Interviewer: How does an antibody grip a patch where acidic and basic side chains crowd together, with only a little hydrophobic surface beside them? That is the problem posed by this site on an acyl-CoA thioester hydrolase from Allokutzneria.

The target sequence is: MSPFVTHVHPRWADIDLNRHVNHAVIVTLMEEARGHMLFTDSSPWAGFTDPARGLVVAKLTVDFRAPLDWTGKPVCVRVDVSDLRPATFVMRHTVHCGPTEEDRVAAVGEVLVAGFHVATARPRRLRDDEREFLAKYVVEDVHA

The starting antibody Fv is: VH: QVQLQESGAELVRPGASVKLSCKASGYGFSRIYMNWVKQRPGQGLEWIGNILALYDETNYNQKFKDKATLTVDKSSNTAYIQLSSPTSEDSAVYYCTRRHDGVFYWGQGTTLTVSA VL: DIQLTQSPALMSASPGEKVTMTCSASSSISEVYWYQQKPRSSPKPWIYLTSNLVSGVPARFSGSGSGTSYSLTISSMEAEDAATYYCQQTESDPKTFGGGTKLELK

The predicted pose of the binder on its target:
């Protein structure tokens, strides 16, 4: 399976004094993009109300590579999965400066996600259908 | 549609190791668990274990941990179950099953008979 | 291990009767799967994720439940519905099946 590709929409109010999208907002756009993937109709997390299928972010690392200008156009974000383990996985986000994957990379973010049982507040193993879904987006290439 | 084609019926002597196969059609062989299920005549269904080929991950029902070995051949989209030291208790129908669009599809089953 | 208990183990119904069988879990689970099995055949997927009918399953079948209590209902029995029905949970290892409900035509 190929990486997940989606679009997010910076708001005019998200611009800093340099007319760039604020760095904290870029992190928010990454979260929005992974939400597009995780909450699709075919996802085990569709509907997002099952406390037994909870997920929590354990770590976020972001490499800002170029300014992201606000243009009024959508911003392309590529999301893929790596390091899929029984209870954790990494989501890698590539934020482009424009609406296509050919546009310059603005930022790359990696998020370590862990299974979490909301009712008990404890770590959990990912279920088979959750791992099958995430495995669709596993890309074997290496960050260089 | 998902199709699971299992190997033909087997008659084996006690102690002769046996390996059953399940060939899957369709996309994502390595990225979807292949499950194995045992059914003895007139009895219910028992989950033996499963395998996810992408990470060489096997999960076994503790009851079958010392009996069954699950493997895959990614190049032929084929999953295998090997039964060590078969006894009459291992005479059963063995099914493979995997999920597609939320539904578990089953192979036709392989009947294993372990002779006296 | 999550144990699934199906009740009744054996039941009969005349054509046109409403049939209800149950699957009880030893601890709370999110969903069950139902299978129909006839003699000399593999189990056939029948209901997935508690309440969704597999393509080709007659509309007289329905599934419901949550937590520890699940059921399969046939609104009007037909002769072809005579079979053994199994429930399954796949939430935790080992995956487990119920012992089955054998439904006979009266």
């Amino acid at each position: 399976m190929s990486p997940f590709v989606t679009h997010v929409h910076p708001r005019w109010a998200d611009i800093d004094l340099n007319r760039h999208v604020n760095h904290a907002v870029i992190v928010t756009l990454m979260e929005e993009a992974r939400g597009h993937m995780l909450f699709t109709d075919s996802s085990p997390w569709a509907g997002f109300t099952d406390p037994a299928r909870g997920l929590v972010v354990a770590k976020l690392t972001v490499d800002f590579r170029a300014p992201l200008d606000w243009t009024g156009k959508p911003v392309c974000v590529r999301v893929d999965v790596s390091d899929l383990r029984p209870a954790t996985f990494v989501m890698r986000h590539t934020v482009h400066c424009g609406p296509t994957e050919e546009d310059r990379v603005a930022a790359v973010g990696e998020v370590l996600v862990a299974g979490f049982h909301v009712a008990t507040a404890r770590p959990r193993r990912l279920r088979d259908d959750e791992r099958e879904f995430l495995a669709k987006y596993v890309v074997e290439d290496v960050h260089a | 549609q998902v199709q699971l084609q299992e190997s033909g019926a087997e008659l084996v002597r006690p102690g002769a190791s046996v390996k059953l196969s399940c060939k899957a059609s369709g996309y994502g062989f390595s990225r979807i668990y292949m499950n194995w299920v045992k059914q003895r005549p007139g009895q219910g269904l028992e989950w033996i274990g499963n395998i996810l080929a992408l990470y060489d991950e096997t999960n076994y029902n503790q009851k079958f941990k010392d009996k069954a070995t699950l493997t895959v051949d990614k190049s032929s989209n084929t999953a295998y179950i090997q039964l060590s030291s078969p006894t009459s208790e291992d005479s059963a129908v063995y099914y493979c099953t995997r999920r597609h669009d939320g539904v578990f599809y089953w192979g036709q089953g392989t009947t294993l008979t372990v002779s006296a | 291990d999550i144990q699934l208990t199906q009740s009744p183990a054996l039941m009969s119904a005349s054509p046109g009767e409403k049939v209800t069988m149950t699957c009880s879990a030893s601890s709370s689970i999110s969903e069950v799967y139902w299978y129909q099995q006839k003699p000399r055949s593999s189990p056939k997927p029948w209901i997935y994720l508690t309440s969704n009918l597999v393509s080709g399953v007659p509309a007289r079948f329905s599934g419901s439940g949550s937590g520890t209590s699940y059921s399969l209902t046939i609104s009007s029995m037909e002769a072809e519905d005579a079979a053994t029905y199994y429930c399954q949970q796949t939430e935790s290892d080992p995956k487990t099946f119920g012992g089955g409900t054998k439904l006979e035509l009266k």

Designer: Every structure and outcome here is a model's prediction, and none is an experimental measurement. Residues marked VH or VL belong to the antibody, numbered sequentially along each chain, and unmarked residues belong to the target. Each step is compared with the baseline, the best design so far.

Interviewer: The first step is VH Y33->K. The tyrosine lies against D128 and E132 and hydrogen-bonds to R131, while its backbone bonds to E132. What happens?

Designer: Predicted affinity falls sharply, and no reliable binding arrangement emerges. Lysine might suit the acids, but it probably gives up the ring's broad contact and brings positive charge near R131.

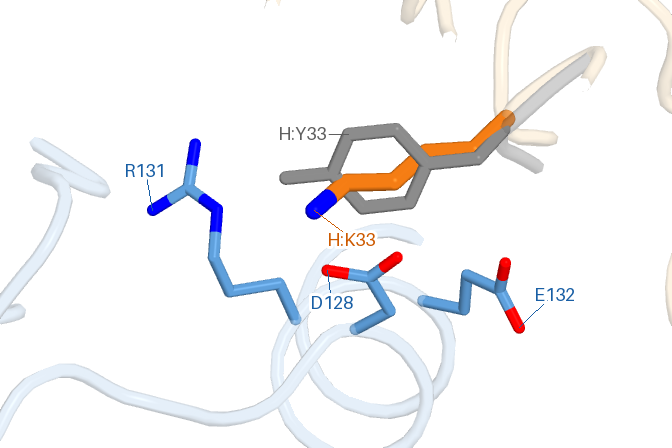
VH Y33->K is overlaid on the earlier pose, with the old side chain gray, the new one orange and target D128, R131 and E132 blue. The close-ups each come from a single predicted structure, whose polar contacts are dashed; the text counts only contacts that most of the models share.

Interviewer: And VH Y33->V, replacing the same ring with something uncharged?

Designer: That also ranks far lower, again without a dependable pose. Charge alone therefore seems an incomplete explanation: valine lacks both the ring's reach and its hydroxyl.

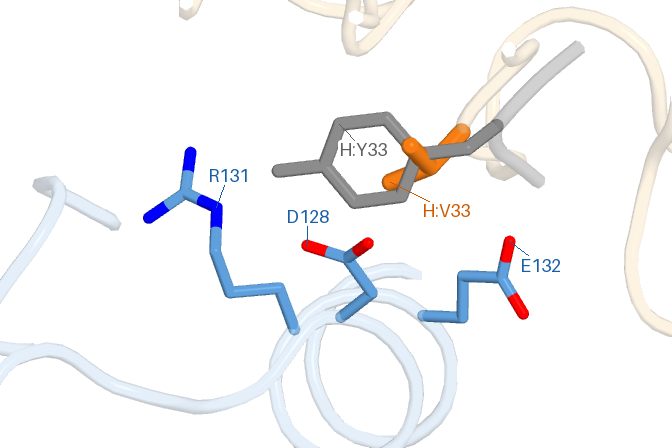
VH Y33->V is shown with target D128, R131 and E132.

Interviewer: VL K95 forms a salt bridge with D128. What does VL K95->R do?

Designer: Predicted binding is greatly reduced, and the antibody's placement becomes uncertain. The charge is preserved, so perhaps arginine's larger, flat tip cannot fit where lysine's does.

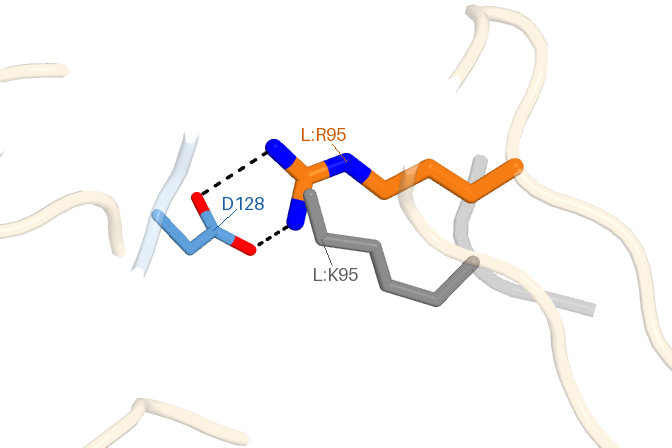
VL K95->R is shown beside target D128.

Interviewer: VH E57->R changes a CDR-H2 residue that pairs with R131. How does it fare?

Designer: It is expected to be a weaker binder. The antibody adopts a different pose, with the arginine hydrogen-bonding to T6 and H36 and resting against H36. Turning attraction to R131 into repulsion plausibly disfavors the original arrangement.

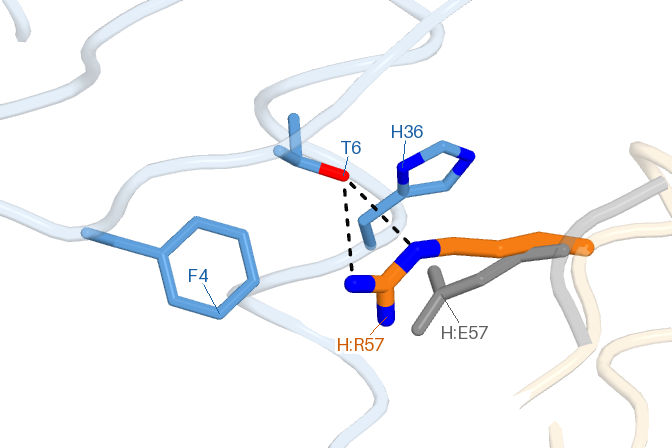
VH E57->R is shown with target F4, T6 and H36, the old binder overlaid on the new pose.

Interviewer: VH N50 hydrogen-bonds to D128. What about VH N50->E?

Designer: Predicted affinity is much lower, with no trustworthy structure to inspect. The likely trouble is that a hydrogen-bond donor becomes a negative charge facing another acid.

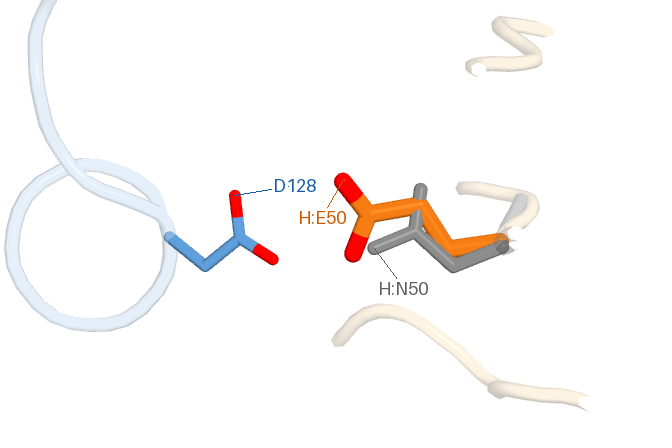
VH N50->E is overlaid on the earlier pose beside target D128.

Interviewer: And if that partner of D128 becomes aromatic, with VH N50->W?

Designer: It ranks far lower too, and its pose is unresolved. Both results suggest that this spot suits a compact, neutral donor. The starting design remains the baseline.

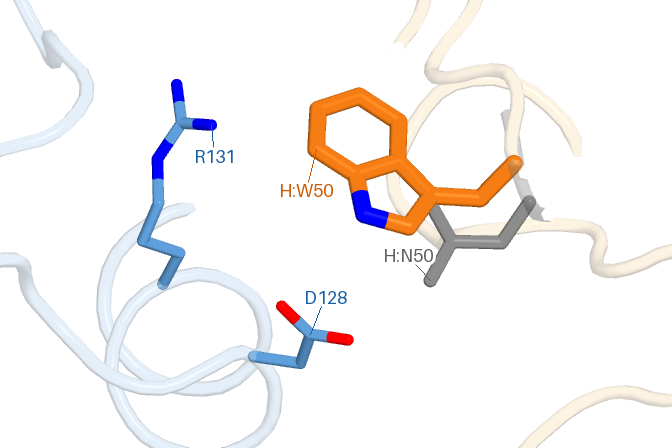
VH N50->W is shown with target D128 and R131.

Interviewer: VH N59 only grazes R125. What follows from VH N59->S?

Designer: Predicted binding is essentially unchanged, so the baseline stays. Serine makes no lasting target contact, while VH R99 gains packing against E132. The brush with R125 probably contributes little.

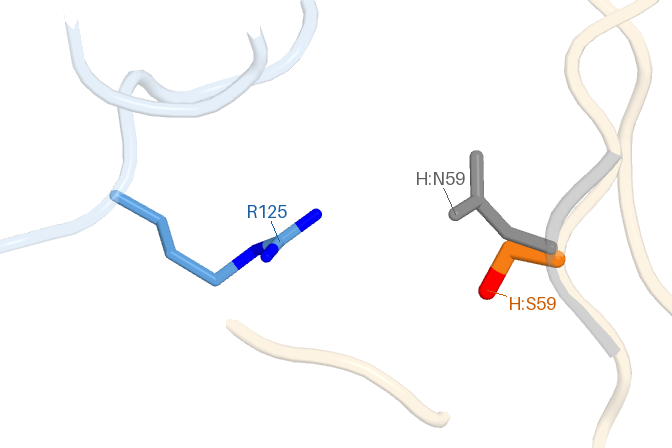
VH N59->S is shown near target R125.

Interviewer: Next is VH L52->F, in CDR-H2, where leucine just reaches R131.

Designer: Predicted affinity rises, and this becomes the baseline. Phenylalanine settles against L84, R131 and A135. Its ring seems to fill space that leucine leaves open, and a flat aromatic face suits both hydrophobic side chains and arginine.

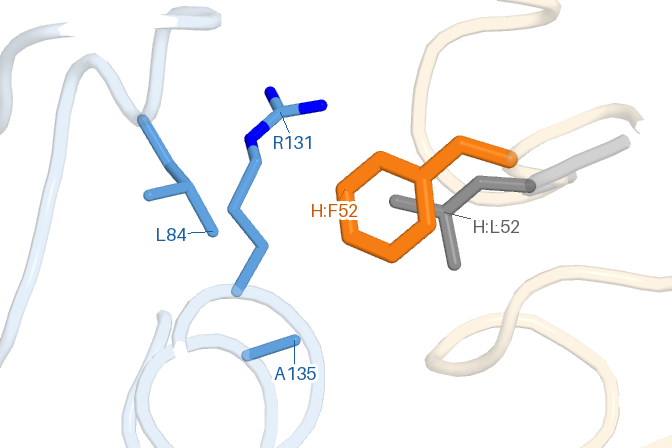
VH L52->F is shown with target L84, R131 and A135.

Interviewer: Nearby, VH Y55 rests on L84. What if VH Y55->F removes its hydroxyl?

Designer: The design ranks about level, and the mutation is not kept. The ring still meets L84, suggesting that the hydroxyl is dispensable. Elsewhere, VH F52 loses its packing against L84, and VL E31 comes near the similarly charged D50.

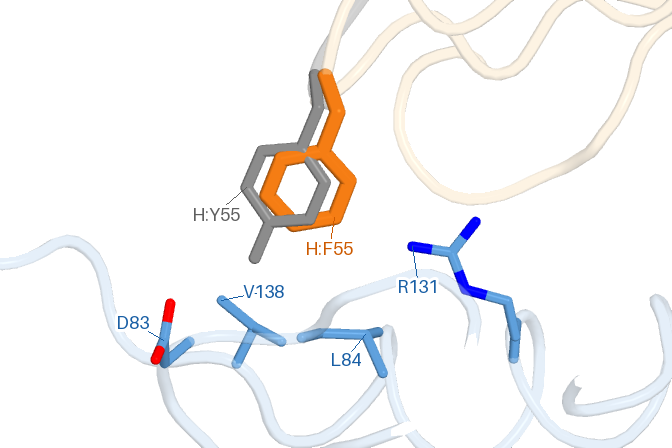
VH Y55->F is shown with target D83, L84, R131 and V138.

Interviewer: VH A53 has no consistent contact with the target. How does VH A53->T turn out?

Designer: Predicted binding is improved, so it joins VH F52 in the baseline. Threonine makes no consistent contact either. VH I32 loses its packing against E132 and VL E31 approaches D50, so the contacts do not explain the gain. An effect on the shape of CDR-H2 is one possibility.

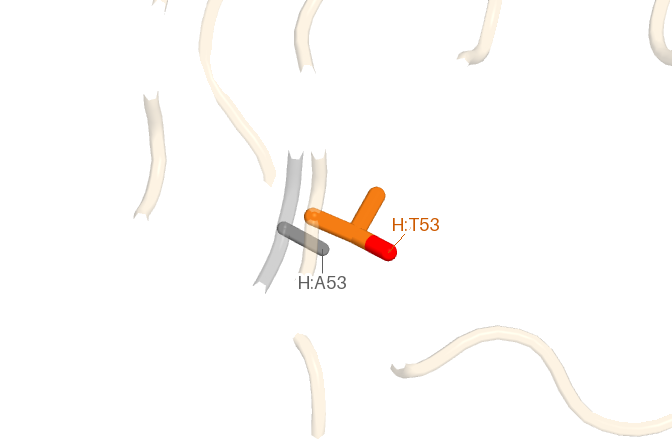
VH A53->T is shown with no target residue close enough to draw.

Interviewer: In this baseline, VH L54 lightly brushes A135 and V138. What does VH L54->V give?

Designer: Predicted affinity is lower, so leucine stays. Valine keeps only the faint contact with A135, although VH Y55 gains a hydrogen bond to the backbone of L84. Shorter reach toward V138 may matter, but such light contacts are thin evidence.

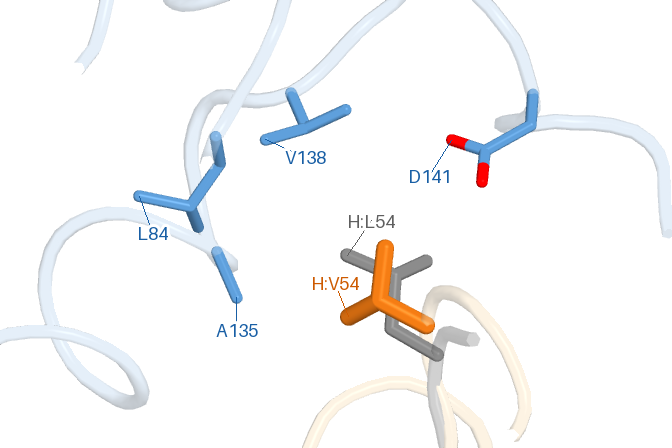
VH L54->V is shown with target L84, A135, V138 and D141.

Interviewer: On the other chain, VL V54->A alters a CDR-L2 residue with no stable target contact.

Designer: Predicted binding is about the same, and the baseline holds. Alanine also stays clear of the target, so there is probably little to gain or lose.

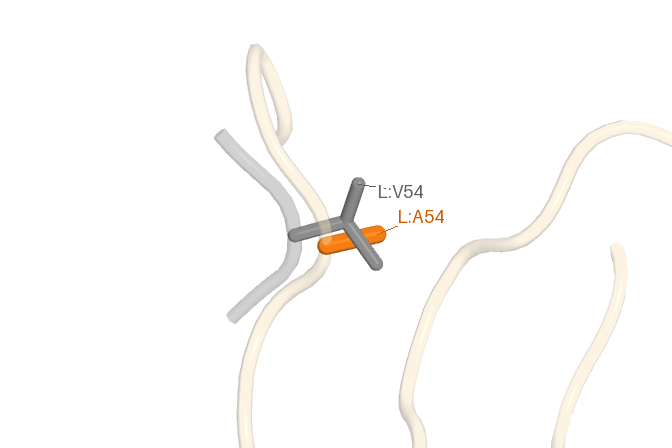
VL V54->A is shown with no target residue within drawing distance.

Interviewer: What about VH G102->S, at a CDR-H3 glycine that does not steadily engage the target?

Designer: It ranks alongside the baseline and is not carried forward. Serine finds no regular partner on the target, though the loop apparently tolerates a small side chain.

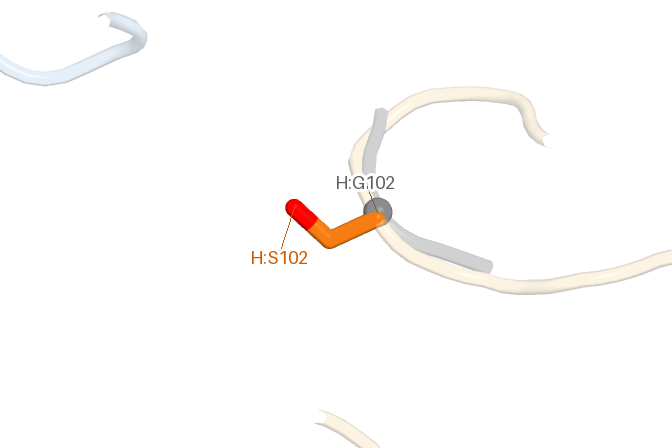
VH G102->S is shown with no target residue near enough to include.

Interviewer: VH F52 now lies against L84 and R131. What happens with VH F52->W?

Designer: Predicted affinity falls, and phenylalanine is retained. Tryptophan contacts R131, E132 and A135, but neither it nor VH Y55 packs against L84 any longer. With leucine seemingly too small and tryptophan too bulky, fit appears to matter more than size alone.

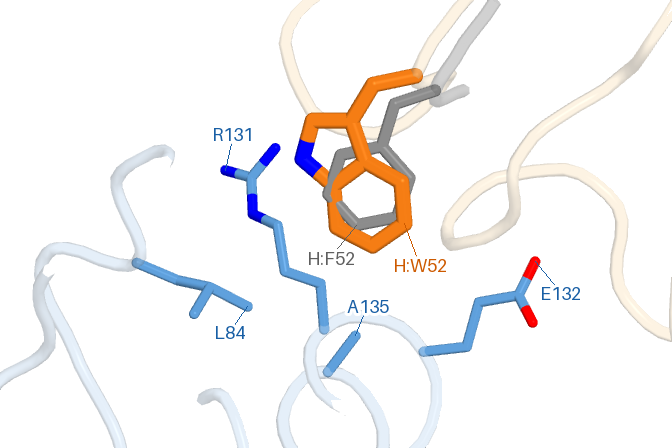
VH F52->W is shown with target L84, R131, E132 and A135.

Interviewer: VH Y33->K comes up again on the present baseline. Here the tyrosine presses against D128, R131 and E132, with the same hydrogen bonds as before. What is the result?

Designer: It ranks lower, though the drop is less severe than on the starting design. Lysine forms a salt bridge with D128, packs against D128 and E132, and keeps the backbone bond. However, it loses the packing and hydrogen bond with R131 and puts a like charge beside it, which likely outweighs the new bridge.

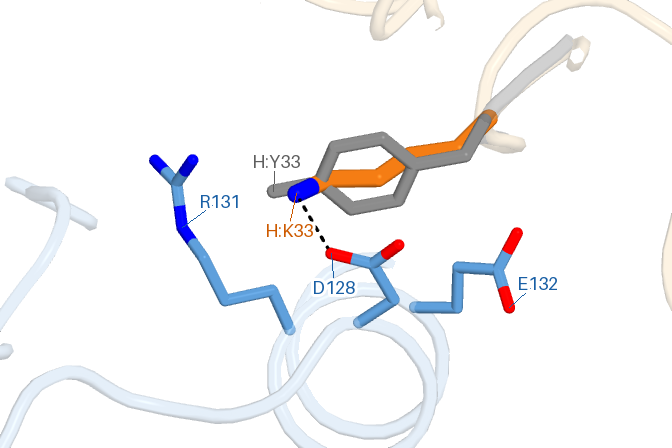
VH Y33->K is shown among target D128, R131 and E132.

Interviewer: And VH Y33->W, which puts a different ring among those same neighbors?

Designer: Predicted binding is reduced, so tyrosine remains. Tryptophan keeps the packing against D128 and E132 and the backbone bond to E132, and adds a hydrogen bond to the backbone of D128. VL D93 also no longer sits close to D128. But the contacts with R131 disappear. Taken together, the substitutions suggest that tyrosine's advantage is engaging R131 and the flanking acids at once.

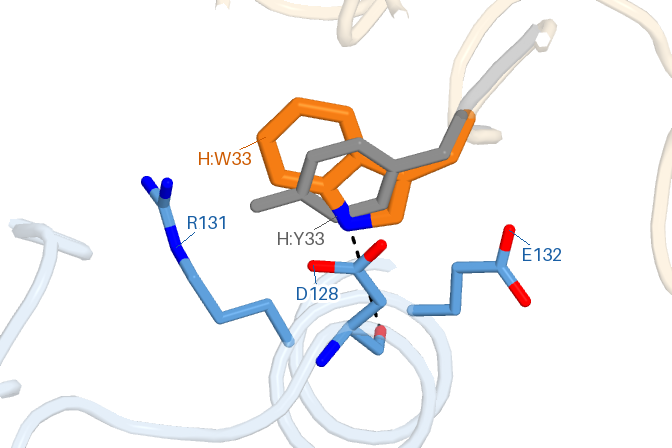
VH Y33->W is shown with target D128, R131 and E132.

Interviewer: VL E31, in CDR-L1, forms salt bridges with R53 and R127 but sits near the acids D50 and D129. What does VL E31->D do?

Designer: Predicted affinity hardly moves, and the baseline stands. The shorter aspartate has no persistent target contact. Losing attraction and repulsion together may roughly cancel out.

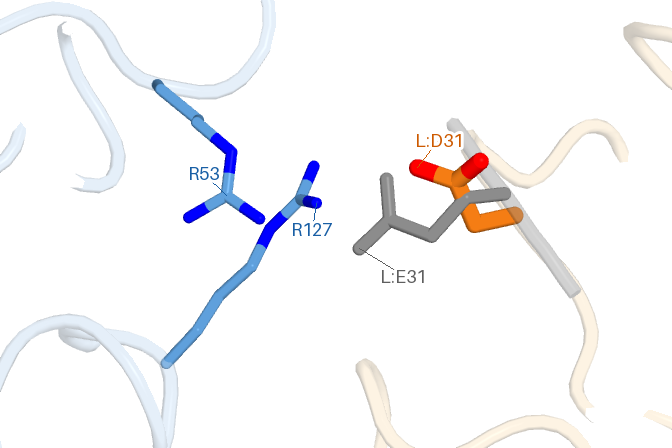
VL E31->D is shown with target R53 and R127.

Interviewer: Which design comes out best overall?

Designer: The one carrying VH L52->F and VH A53->T. It is expected to be a much stronger binder than the start, and its interface is predicted with confidence.

Its sequence is: VH: QVQLQESGAELVRPGASVKLSCKASGYGFSRIYMNWVKQRPGQGLEWIGNIFTLYDETNYNQKFKDKATLTVDKSSNTAYIQLSSPTSEDSAVYYCTRRHDGVFYWGQGTTLTVSA VL: DIQLTQSPALMSASPGEKVTMTCSASSSISEVYWYQQKPRSSPKPWIYLTSNLVSGVPARFSGSGSGTSYSLTISSMEAEDAATYYCQQTESDPKTFGGGTKLELK

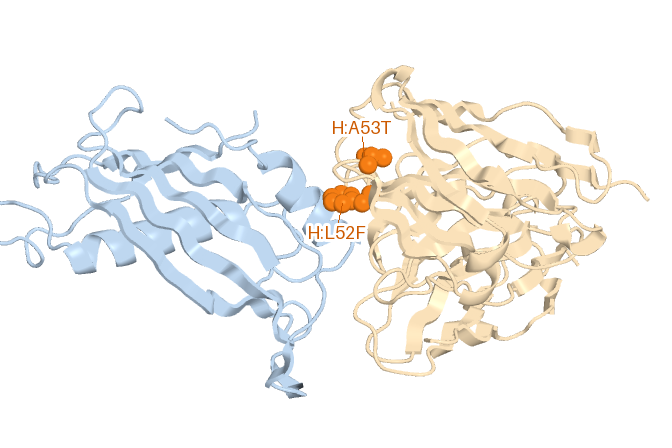
The whole final complex is shown with the target pale blue, the binder pale orange and the side chains from VH L52->F and VH A53->T as orange spheres.

Interviewer: So what does this target want from a binder?

Designer: The predictions favor closely matched partners along the charged stretch from R127 to E132. That means tyrosine at VH 33 spanning D128, R131 and E132, asparagine at VH 50 and lysine at VL 95 for D128, and an acid at VH 57 for R131. VH R99 pairs with E132, VL E91 pairs with R127, VL S30 bonds to D50 and R127, and VH R31 bonds to the backbone of A135 and V138, though no step tests these.

Toward the hydrophobic edge around L84, they favor phenylalanine at VH 52, leucine over valine at VH 54, and either tyrosine or phenylalanine at VH 55. Threonine is preferred to alanine at VH 53, for reasons that remain unclear. They disfavor like charges facing D128 or R131, losing the tyrosine's hold on R131, and extra bulk where the fit already seems snug, whether tryptophan at VH 33, 50 or 52, or arginine at VL 95.